Client: A loop methionine sits among several histidines at this site on 6-carboxy-5,6,7,8-tetrahydropterin synthase from Bacteroidota. What does a minibinder need to fit there?

The target sequence is: MIRITKIFTFETAHVLYNYDGKCKNMHGHSYKLFVTVKGKPIDDLNNPKNGMVVDFGDIKKIVKEEVVDVWDHAVLINALSPHKELGEDLERKGHKVIYCNYQPTCENMLYDIAEKIKKHLPQHVQLAYLKMHETENSYGEWFAEEN

The starting binder is: QTLEERLRRAFNAFWPREVQQVYAEYMARQWARENLGEGAVQSLLAEFLRYRAEHEGEGASQIDIYERFLRRVQ

Modelled complex:
């Protein structure tokens, strides 16, 4: 089994309902997402992807379409919270809003990312690991072995 | 820089002023709703908008202007 990783960045704002910390107001992060998949390299001389676990271009397409391009320059709003009204206000002004059904912490976003990516991976490829920085010095991790 | 300052600067750098204003207006309505009741929402919002107009251009962020307003009301 070989692991390969593709790295992505996106700019997303969020707000945490009923949070008591100093960062309780709506704010944004420059997220940096590491997506690690694993599998056996393709061994088929007639396959144009021979020698690859998966084409990096195919991973890029999946992650961009399902996660990165969806969330980039958006405000991520928990629609099950009073922040739904804020989301509606932003949409009325023409701003990009993405609704979710969870508190949009780095941890919960990682769970959501994992589910979105897993649905689109080829059968011979497994999502092994995610890492997401919300700041330069702070990140969360998702391990397939633990989930 | 504190974590709050870093997050505020990142927000200001990537998000237009209008997004910050929408958020501040929402927070004013929500505070009025929770502390004064629904009937006070429009009057408190009008007070905030007047305060913001008087203090725009002084270099403070839209969030800072709201927080200063809120301290005056409390």
């Amino acid at each position: 089994m070989i692991r390969i990783t593709k790295i992505f960045t996106f700019e997303t704002a969020h707000v945490l309902y009923n949070y008591d910390g100093k960062c309780k107001n709506m704010h944004g992060h420059s997220y940096k997402l590491f997506v690690t998949v694993k599998g056996k390299p393709i061994d088929d001389l007639n396959n144009p992807k021979n020698g690859m676990v998966v084409d990096f271009g195919d991973i890029k397409k999946i992650v961009k379409e399902e996660v990165v391009d969806v969330w980039d320059h958006a405000v991520l709003i928990n629609a099950l919270s009073p922040h739904k009204e804020l989301g509606e206000d932003l949409e009325r002004k023409g701003h990009k809003v993405i609704y979710c059904n969870y508190q949009p912490t780095c941890e919960n976003m990682l769970y959501d990312i994992a589910e979105k990516i897993k649905k689109h991976l080829p059968q011979h490829v497994q999502l092994a690991y995610l890492k997401m920085h919300e700041t330069e010095n702070s990140y969360g991790e998702w391990f397939a072995e633990e989930n | 820089q504190t974590l709050e300052e870093r997050l505020r600067r990142a927000f200001n750098a990537f998000w237009p002023r209008e997004v910050q204003q929408v958020y501040a207006e929402y927070m004013a309505r929500q505070w009025a709703r929770e502390n004064l009741g629904e009937g006070a929402v429009q009057s408190l919002l009008a007070e905030f908008l007047r305060y913001r107009a008087e203090h725009e251009g002084e270099g403070a962020s839209q969030i800072d202007i709201y927080e200063r307003f809120l301290r005056r009301v409390q």

Consultant: That methionine is target M26, and the binder's first helix lies across it. Binder W15 meets target T12, A13 and H73 to V75, while binder Y23 touches target N25, M26 and L86. Binder V22, Y26, R29 and R33 follow a target helix bearing the acidic E85 and D89. Every structure here, and every gain, loss or lack of change, is a computed estimate rather than a measurement.

Client: Each step builds on the best design so far. What comes of the binder substitutions V22→E, Y26→E and E67→L?

Consultant: Predicted affinity falls sharply, and no reliable pose emerges. Binder V22 and Y26 originally lie against target D89 and E85, so glutamates there may be repelled. Leucine also cannot make binder E67's hydrogen bond to target N25. This step cannot separate those effects.

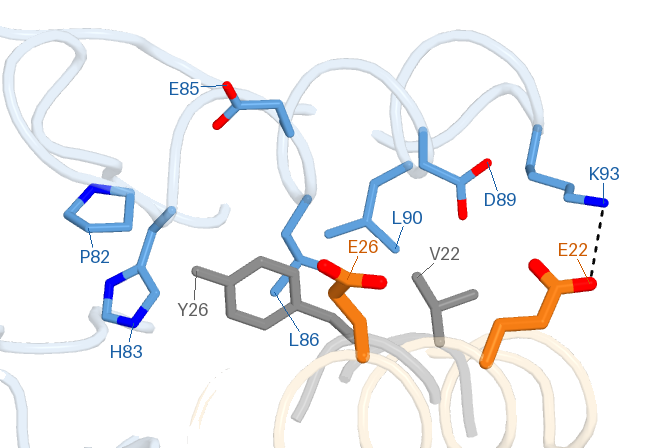
Y26→E and V22→E near target E85, L86, D89 and L90, with old side chains gray, new ones orange and target residues blue. These views use one predicted model apiece and draw its polar contacts as dashes; a bond that most other predictions lack is treated as absent in the text.

Client: And E18→P?

Consultant: Predicted binding is weaker. Binder E18 touches target K93 and hydrogen-bonds to H95, whereas proline only grazes H95. The pose shifts, and binder F11 leaves target M26 and H27. Proline may also distort the helix, since it lacks a backbone NH.

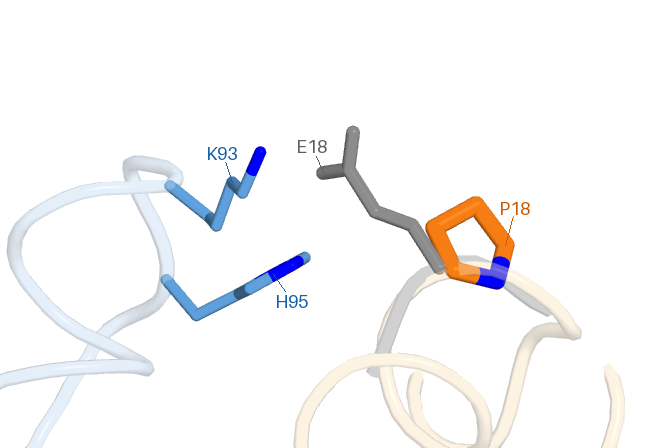
E18→P beside target K93 and H95.

Client: What does F14→R do?

Consultant: It is predicted to improve binding, and is carried forward. Phenylalanine simply rests against target E11. Arginine keeps that contact and adds a salt bridge, which probably suits an acidic neighbor better.

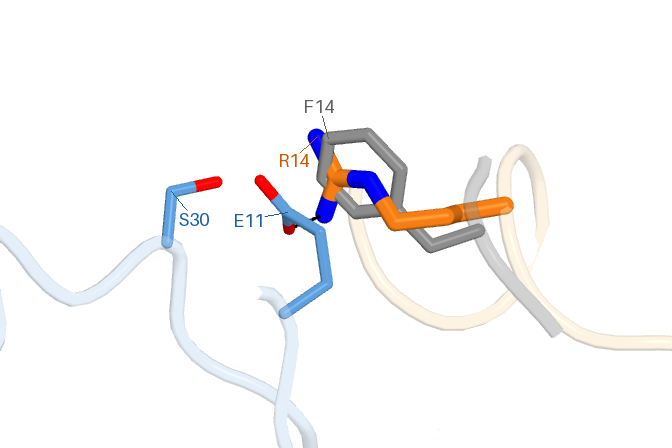
F14→R with target E11 and S30.

Client: How about Y26→E alone?

Consultant: The variant is predicted to bind far more weakly, with no dependable pose. The tyrosine ring had covered target H83, E85 and L86. Glutamate likely gives up that packing while bringing a negative charge next to E85.

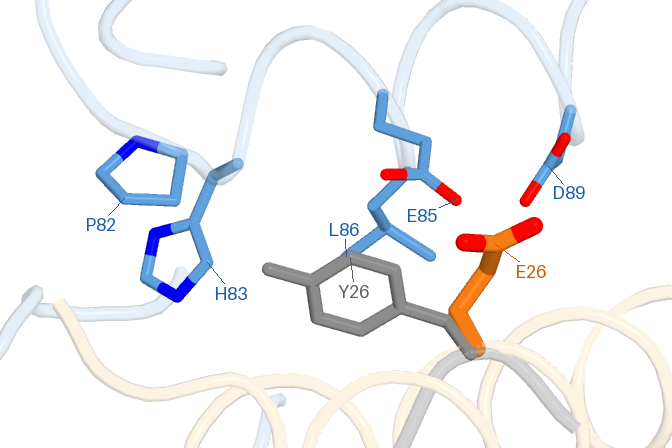
Y26→E laid onto the earlier pose, near target H83, E85 and L86.

Client: What happens with Y23→L?

Consultant: Predicted affinity falls steeply, and the binder cannot be placed with confidence. Binder Y23 hydrogen-bonds to target N25 and lies against N25, M26 and L86. Leucine has neither the ring nor the hydroxyl, so it probably cannot span that loop and helix in the same way.

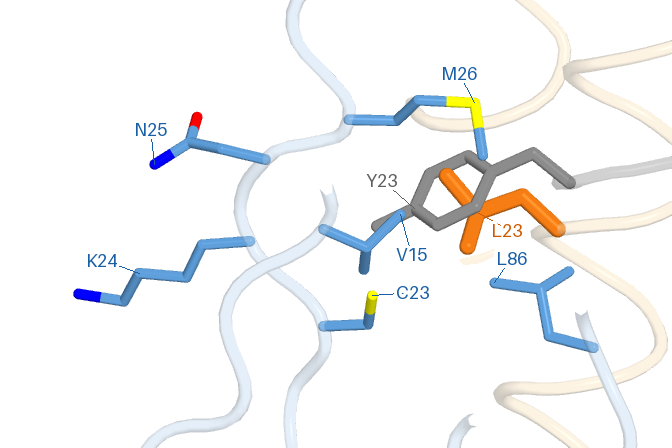
Y23→L among target N25, M26 and L86.

Client: And P16→F?

Consultant: Predicted binding is much stronger, making this the best design so far. Proline touched target H95; in a shifted pose, phenylalanine reaches target A13, H27 and G28. Binder F11 and N12 gain contacts with target H73, while binder E4 and L7 give up some of theirs. The benefit could come from the ring, the new seating or the removal of a proline from the helix.

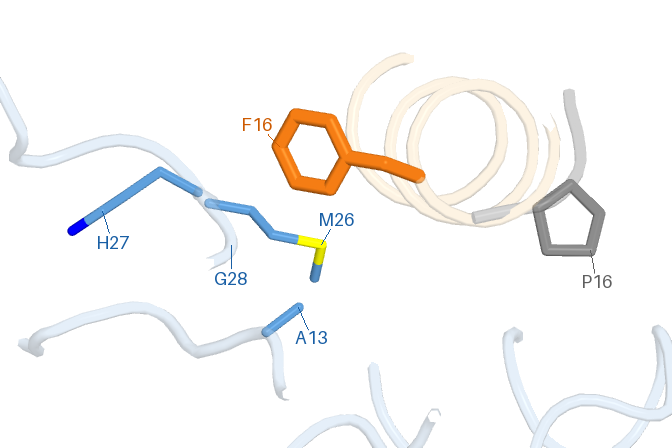
P16→F near target A13, H27 and G28, with the old binder laid onto the new pose.

Client: What about V19→G, V22→L and Y26→F together?

Consultant: They are expected to reduce affinity greatly. Binder V19 nestles among target M26, V75, L90 and H95, but glycine hardly reaches M26 and L90, and the pose moves. Binder L22 and F26 keep their predecessors' partners. An emptied pocket at position 19 is a plausible cause, though it is not isolated.

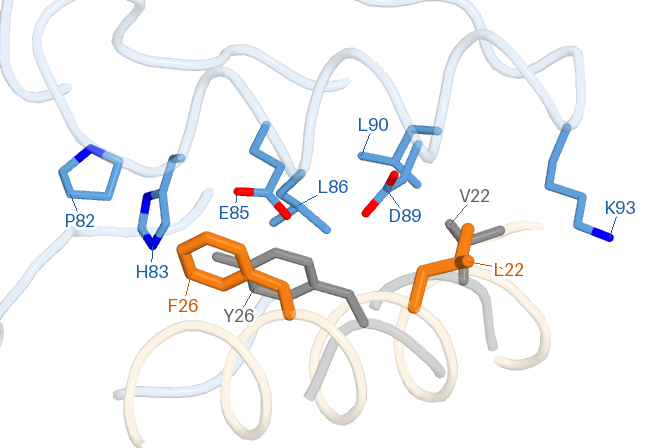
Y26→F and V22→L along target H83, E85, L86, D89, L90 and K93.

Client: How does W15→Y fare?

Consultant: It is predicted to impair binding. Tryptophan spreads over target E11, T12, A13, H73 and A74. Tyrosine hydrogen-bonds to the backbone of A13 and A74 but keeps close packing only with H73. The new bonds apparently do not repay the loss of the broad indole surface.

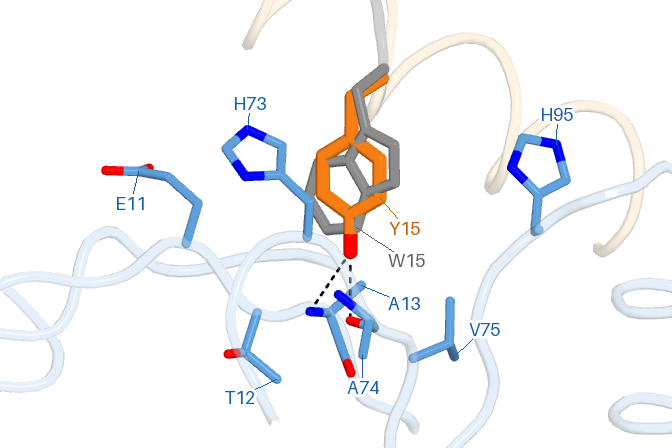
W15→Y beside target E11, T12, A13, H73 and A74.

Client: Suppose N12→H, V19→I and I63→M are combined?

Consultant: Predicted affinity rises, and all three are kept. Binder H12 preserves asparagine's contact with target E11 and hydrogen bond to H73. Binder I19 occupies valine's pocket, while M63, on the binder's third helix, loosens its contact with target N25. Isoleucine's extra carbon may fill the pocket better, but no single substitution can take the credit.

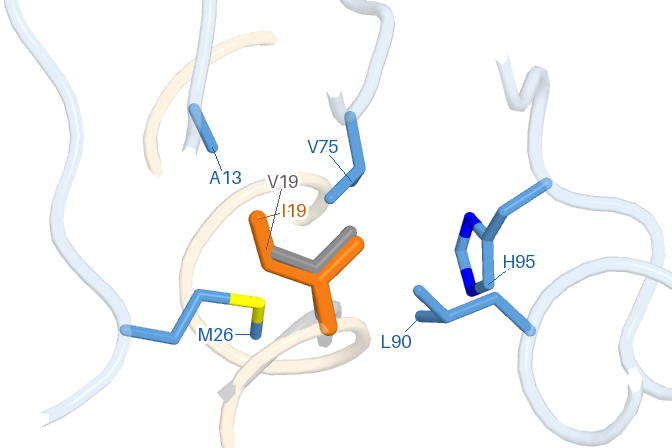
V19→I among target M26, V75, L90 and H95.

Client: Then what of I19→N?

Consultant: Predicted binding is much weaker. Asparagine still meets target V75, L90 and H95 but loses M26, and binder H12 loses its hydrogen bond to target H73. Burying a polar amide in this largely nonpolar pocket is probably costly.

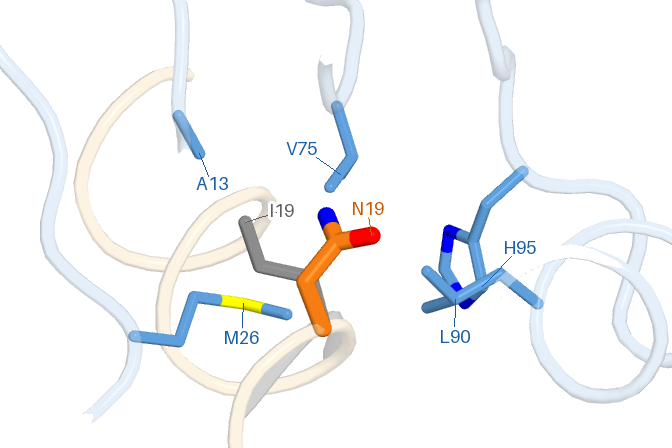
I19→N with target M26, V75, L90 and H95.

Client: And I19→W?

Consultant: Predicted affinity drops a long way. Tryptophan retains isoleucine's partners, reaches target A13 and hydrogen-bonds to H95. However, binder H12 loses its hold on target E11 and H73, and binder W15 leaves target T12. The bulky ring seems to gain its contacts at its neighbors' expense.

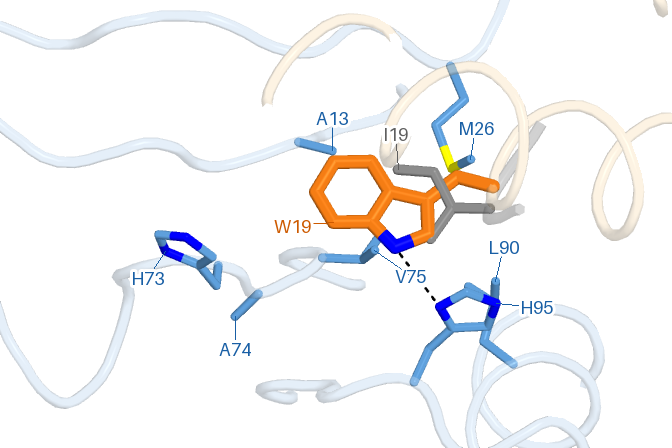
I19→W with target A13, M26, V75, L90 and H95.

Client: What does R33→K change?

Consultant: Predicted affinity is about the same, so R33 stays. Lysine makes the same salt bridge to target E85, as one positive side chain often can in place of another.

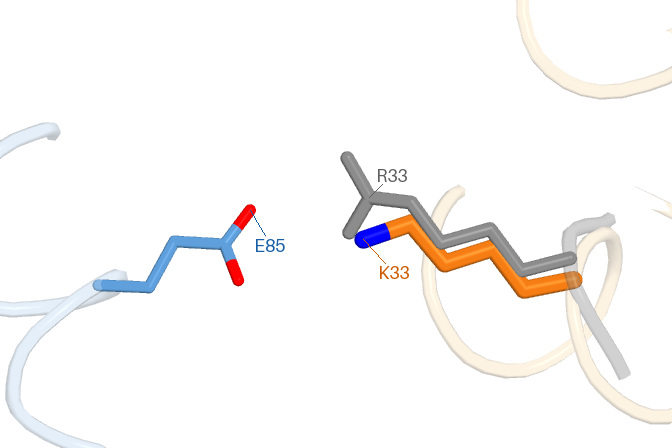
R33→K beside target E85.

Client: How about Y26→F by itself?

Consultant: Predicted binding is essentially unchanged, and Y26 is retained. Phenylalanine covers target H83, E85 and L86 just as tyrosine does, so the hydroxyl looks dispensable. This also suggests that Y26→F was not the main problem when it accompanied V19→G and V22→L.

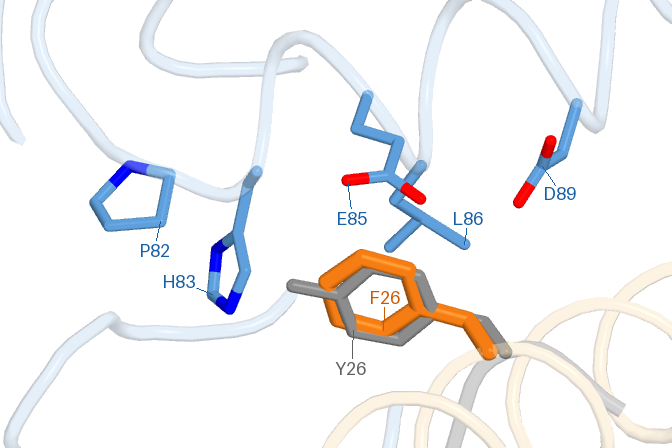
Y26→F against target H83, E85 and L86.

Client: What follows from I19→R, Y23→F and R29→K?

Consultant: That design is predicted to bind much more weakly. Binder R19 brings a charge into the nonpolar pocket. Binder F23 loses the hydrogen bond to target N25 and the contact with M26. Binder K29 still pairs with target E85 and D89, but sits near the positive target R92. Any of these could contribute.

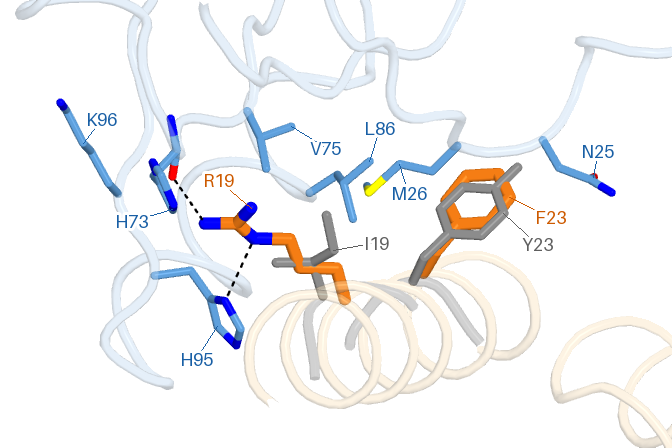
I19→R and Y23→F near target N25, M26, V75, L86 and H95.

Client: And H12→R, Y23→I and R29→Y?

Consultant: A large fall in affinity is predicted. Binder R12 gains a salt bridge to target E11, but binder I23 loses target V15 and N25. Binder Y29 only brushes target E85, where arginine paired with both E85 and D89. Those losses probably outweigh the new bridge.

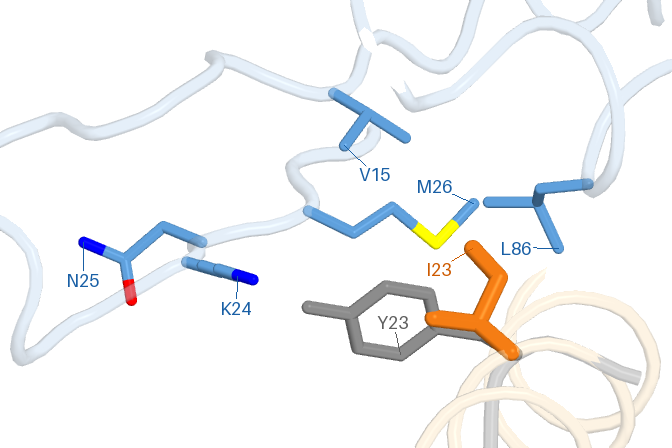
Y23→I with target V15, N25, M26 and L86.

Client: What about I19→Y, Y26→L and R29→N?

Consultant: They are predicted to impair binding severely. With no trustworthy pose, only the old contacts offer clues. Tyrosine may crowd the pocket by target M26, leucine replaces the ring on target H83 and L86, and asparagine cannot form salt bridges with target E85 and D89.

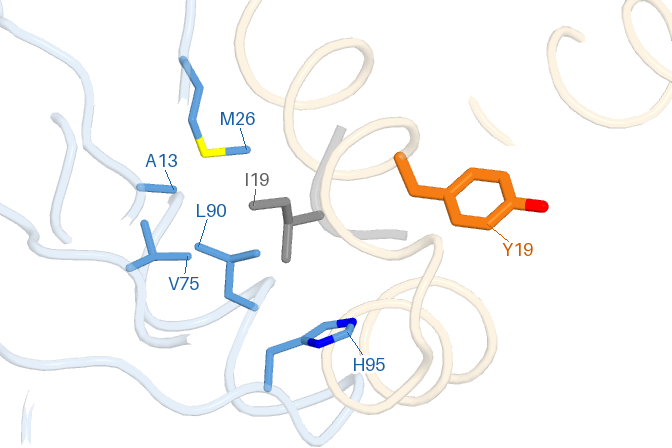
I19→Y laid onto the earlier pose, among target M26, V75, L90 and H95.

Client: How does R33→Y turn out?

Consultant: Predicted affinity holds roughly level, and the substitution is not adopted. Tyrosine makes no lasting target contact, and the salt bridges to target E85 from binder positions 33 and 29 both disappear. Those bridges may contribute little, as is common for charge pairs exposed to water.

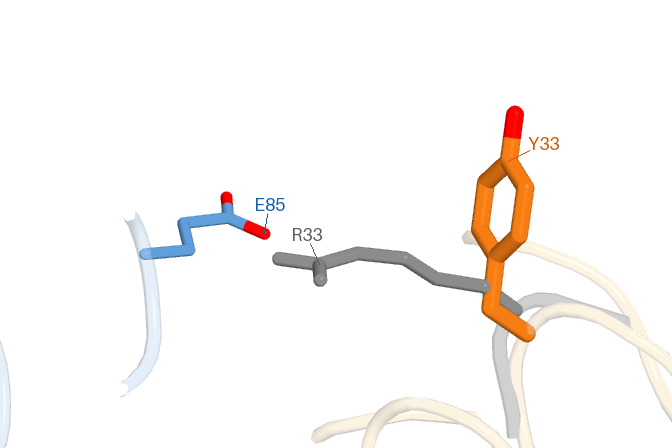
R33→Y near target E85.

Client: And H12→D, R14→Q and I19→V?

Consultant: This set is expected to reduce affinity. Binder D12 keeps the hydrogen bond to target H73 but puts a negative charge beside E11. At binder position 14, neither arginine nor glutamine has a steady partner in this pose. Binder V19 touches the same residues as isoleucine with less bulk. Repulsion, looser filling or both could be responsible.

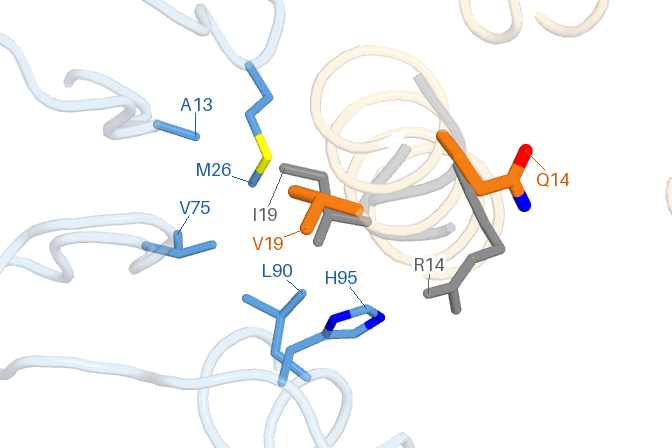
I19→V and R14→Q, with target A13, M26, V75, L90 and H95.

Client: What do H12→N, Y26→W and Q30→H do?

Consultant: They leave predicted binding much as it was, and are not carried forward. Binder N12 keeps histidine's partners, and binder W26 keeps tyrosine's while adding target P82. Binder H30 trades a hydrogen bond to target E85 for contact with P82. A larger ring seems tolerated at position 26, though opposing effects could cancel.

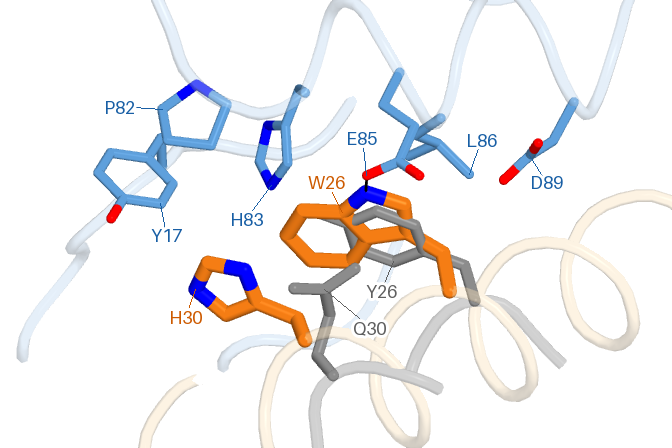
Y26→W and Q30→H by target P82, H83, E85 and L86.

Client: Which design is best overall?

Consultant: The one carrying N12→H, F14→R, P16→F, V19→I and I63→M. It is predicted to bind far more tightly than the start, with a confidently modelled interface.

Its sequence is: QTLEERLRRAFHARWFREIQQVYAEYMARQWARENLGEGAVQSLLAEFLRYRAEHEGEGASQMDIYERFLRRVQ

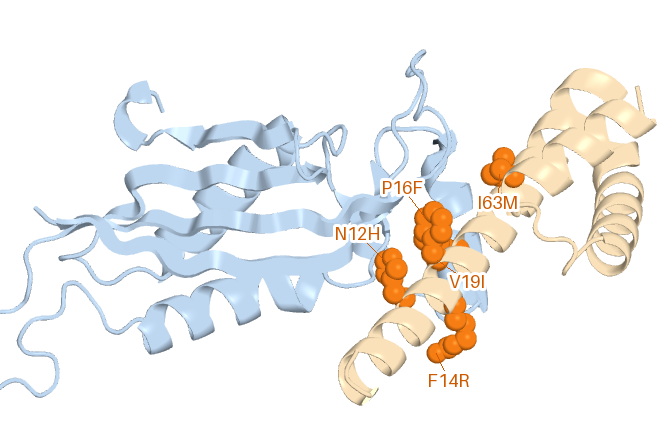
The final complex, with the target pale blue, the binder pale orange and side chains that differ from the start as orange spheres.

Client: So what does this target want from a binder?

Consultant: The predictions favor a helix anchored by binder positions 15, 19, 23 and 26. At 15, they prefer tryptophan's broad surface over target T12, A13 and H73. At 19, they favor a medium, branched, nonpolar side chain such as isoleucine, in the pocket of target M26, V75, L90 and H95. Position 23 does best with tyrosine, which joins packing to a hydrogen bond with target N25. Position 26 suits an aromatic ring, with or without a hydroxyl.

Phenylalanine is strongly favored over proline at binder position 16, and arginine over phenylalanine at 14. Neither keeps a steady target contact in the final model, so that interface alone does not explain their gains. Binder R29 complements target E85 and D89, although its contribution is never isolated, and position 33 is permissive.

The predictions argue against acidic side chains facing target E11, E85 or D89, most clearly at binder position 26. They also disfavor proline at 18, an aliphatic replacement at 23, and a polar or oversized residue at 19, even one that makes more contacts.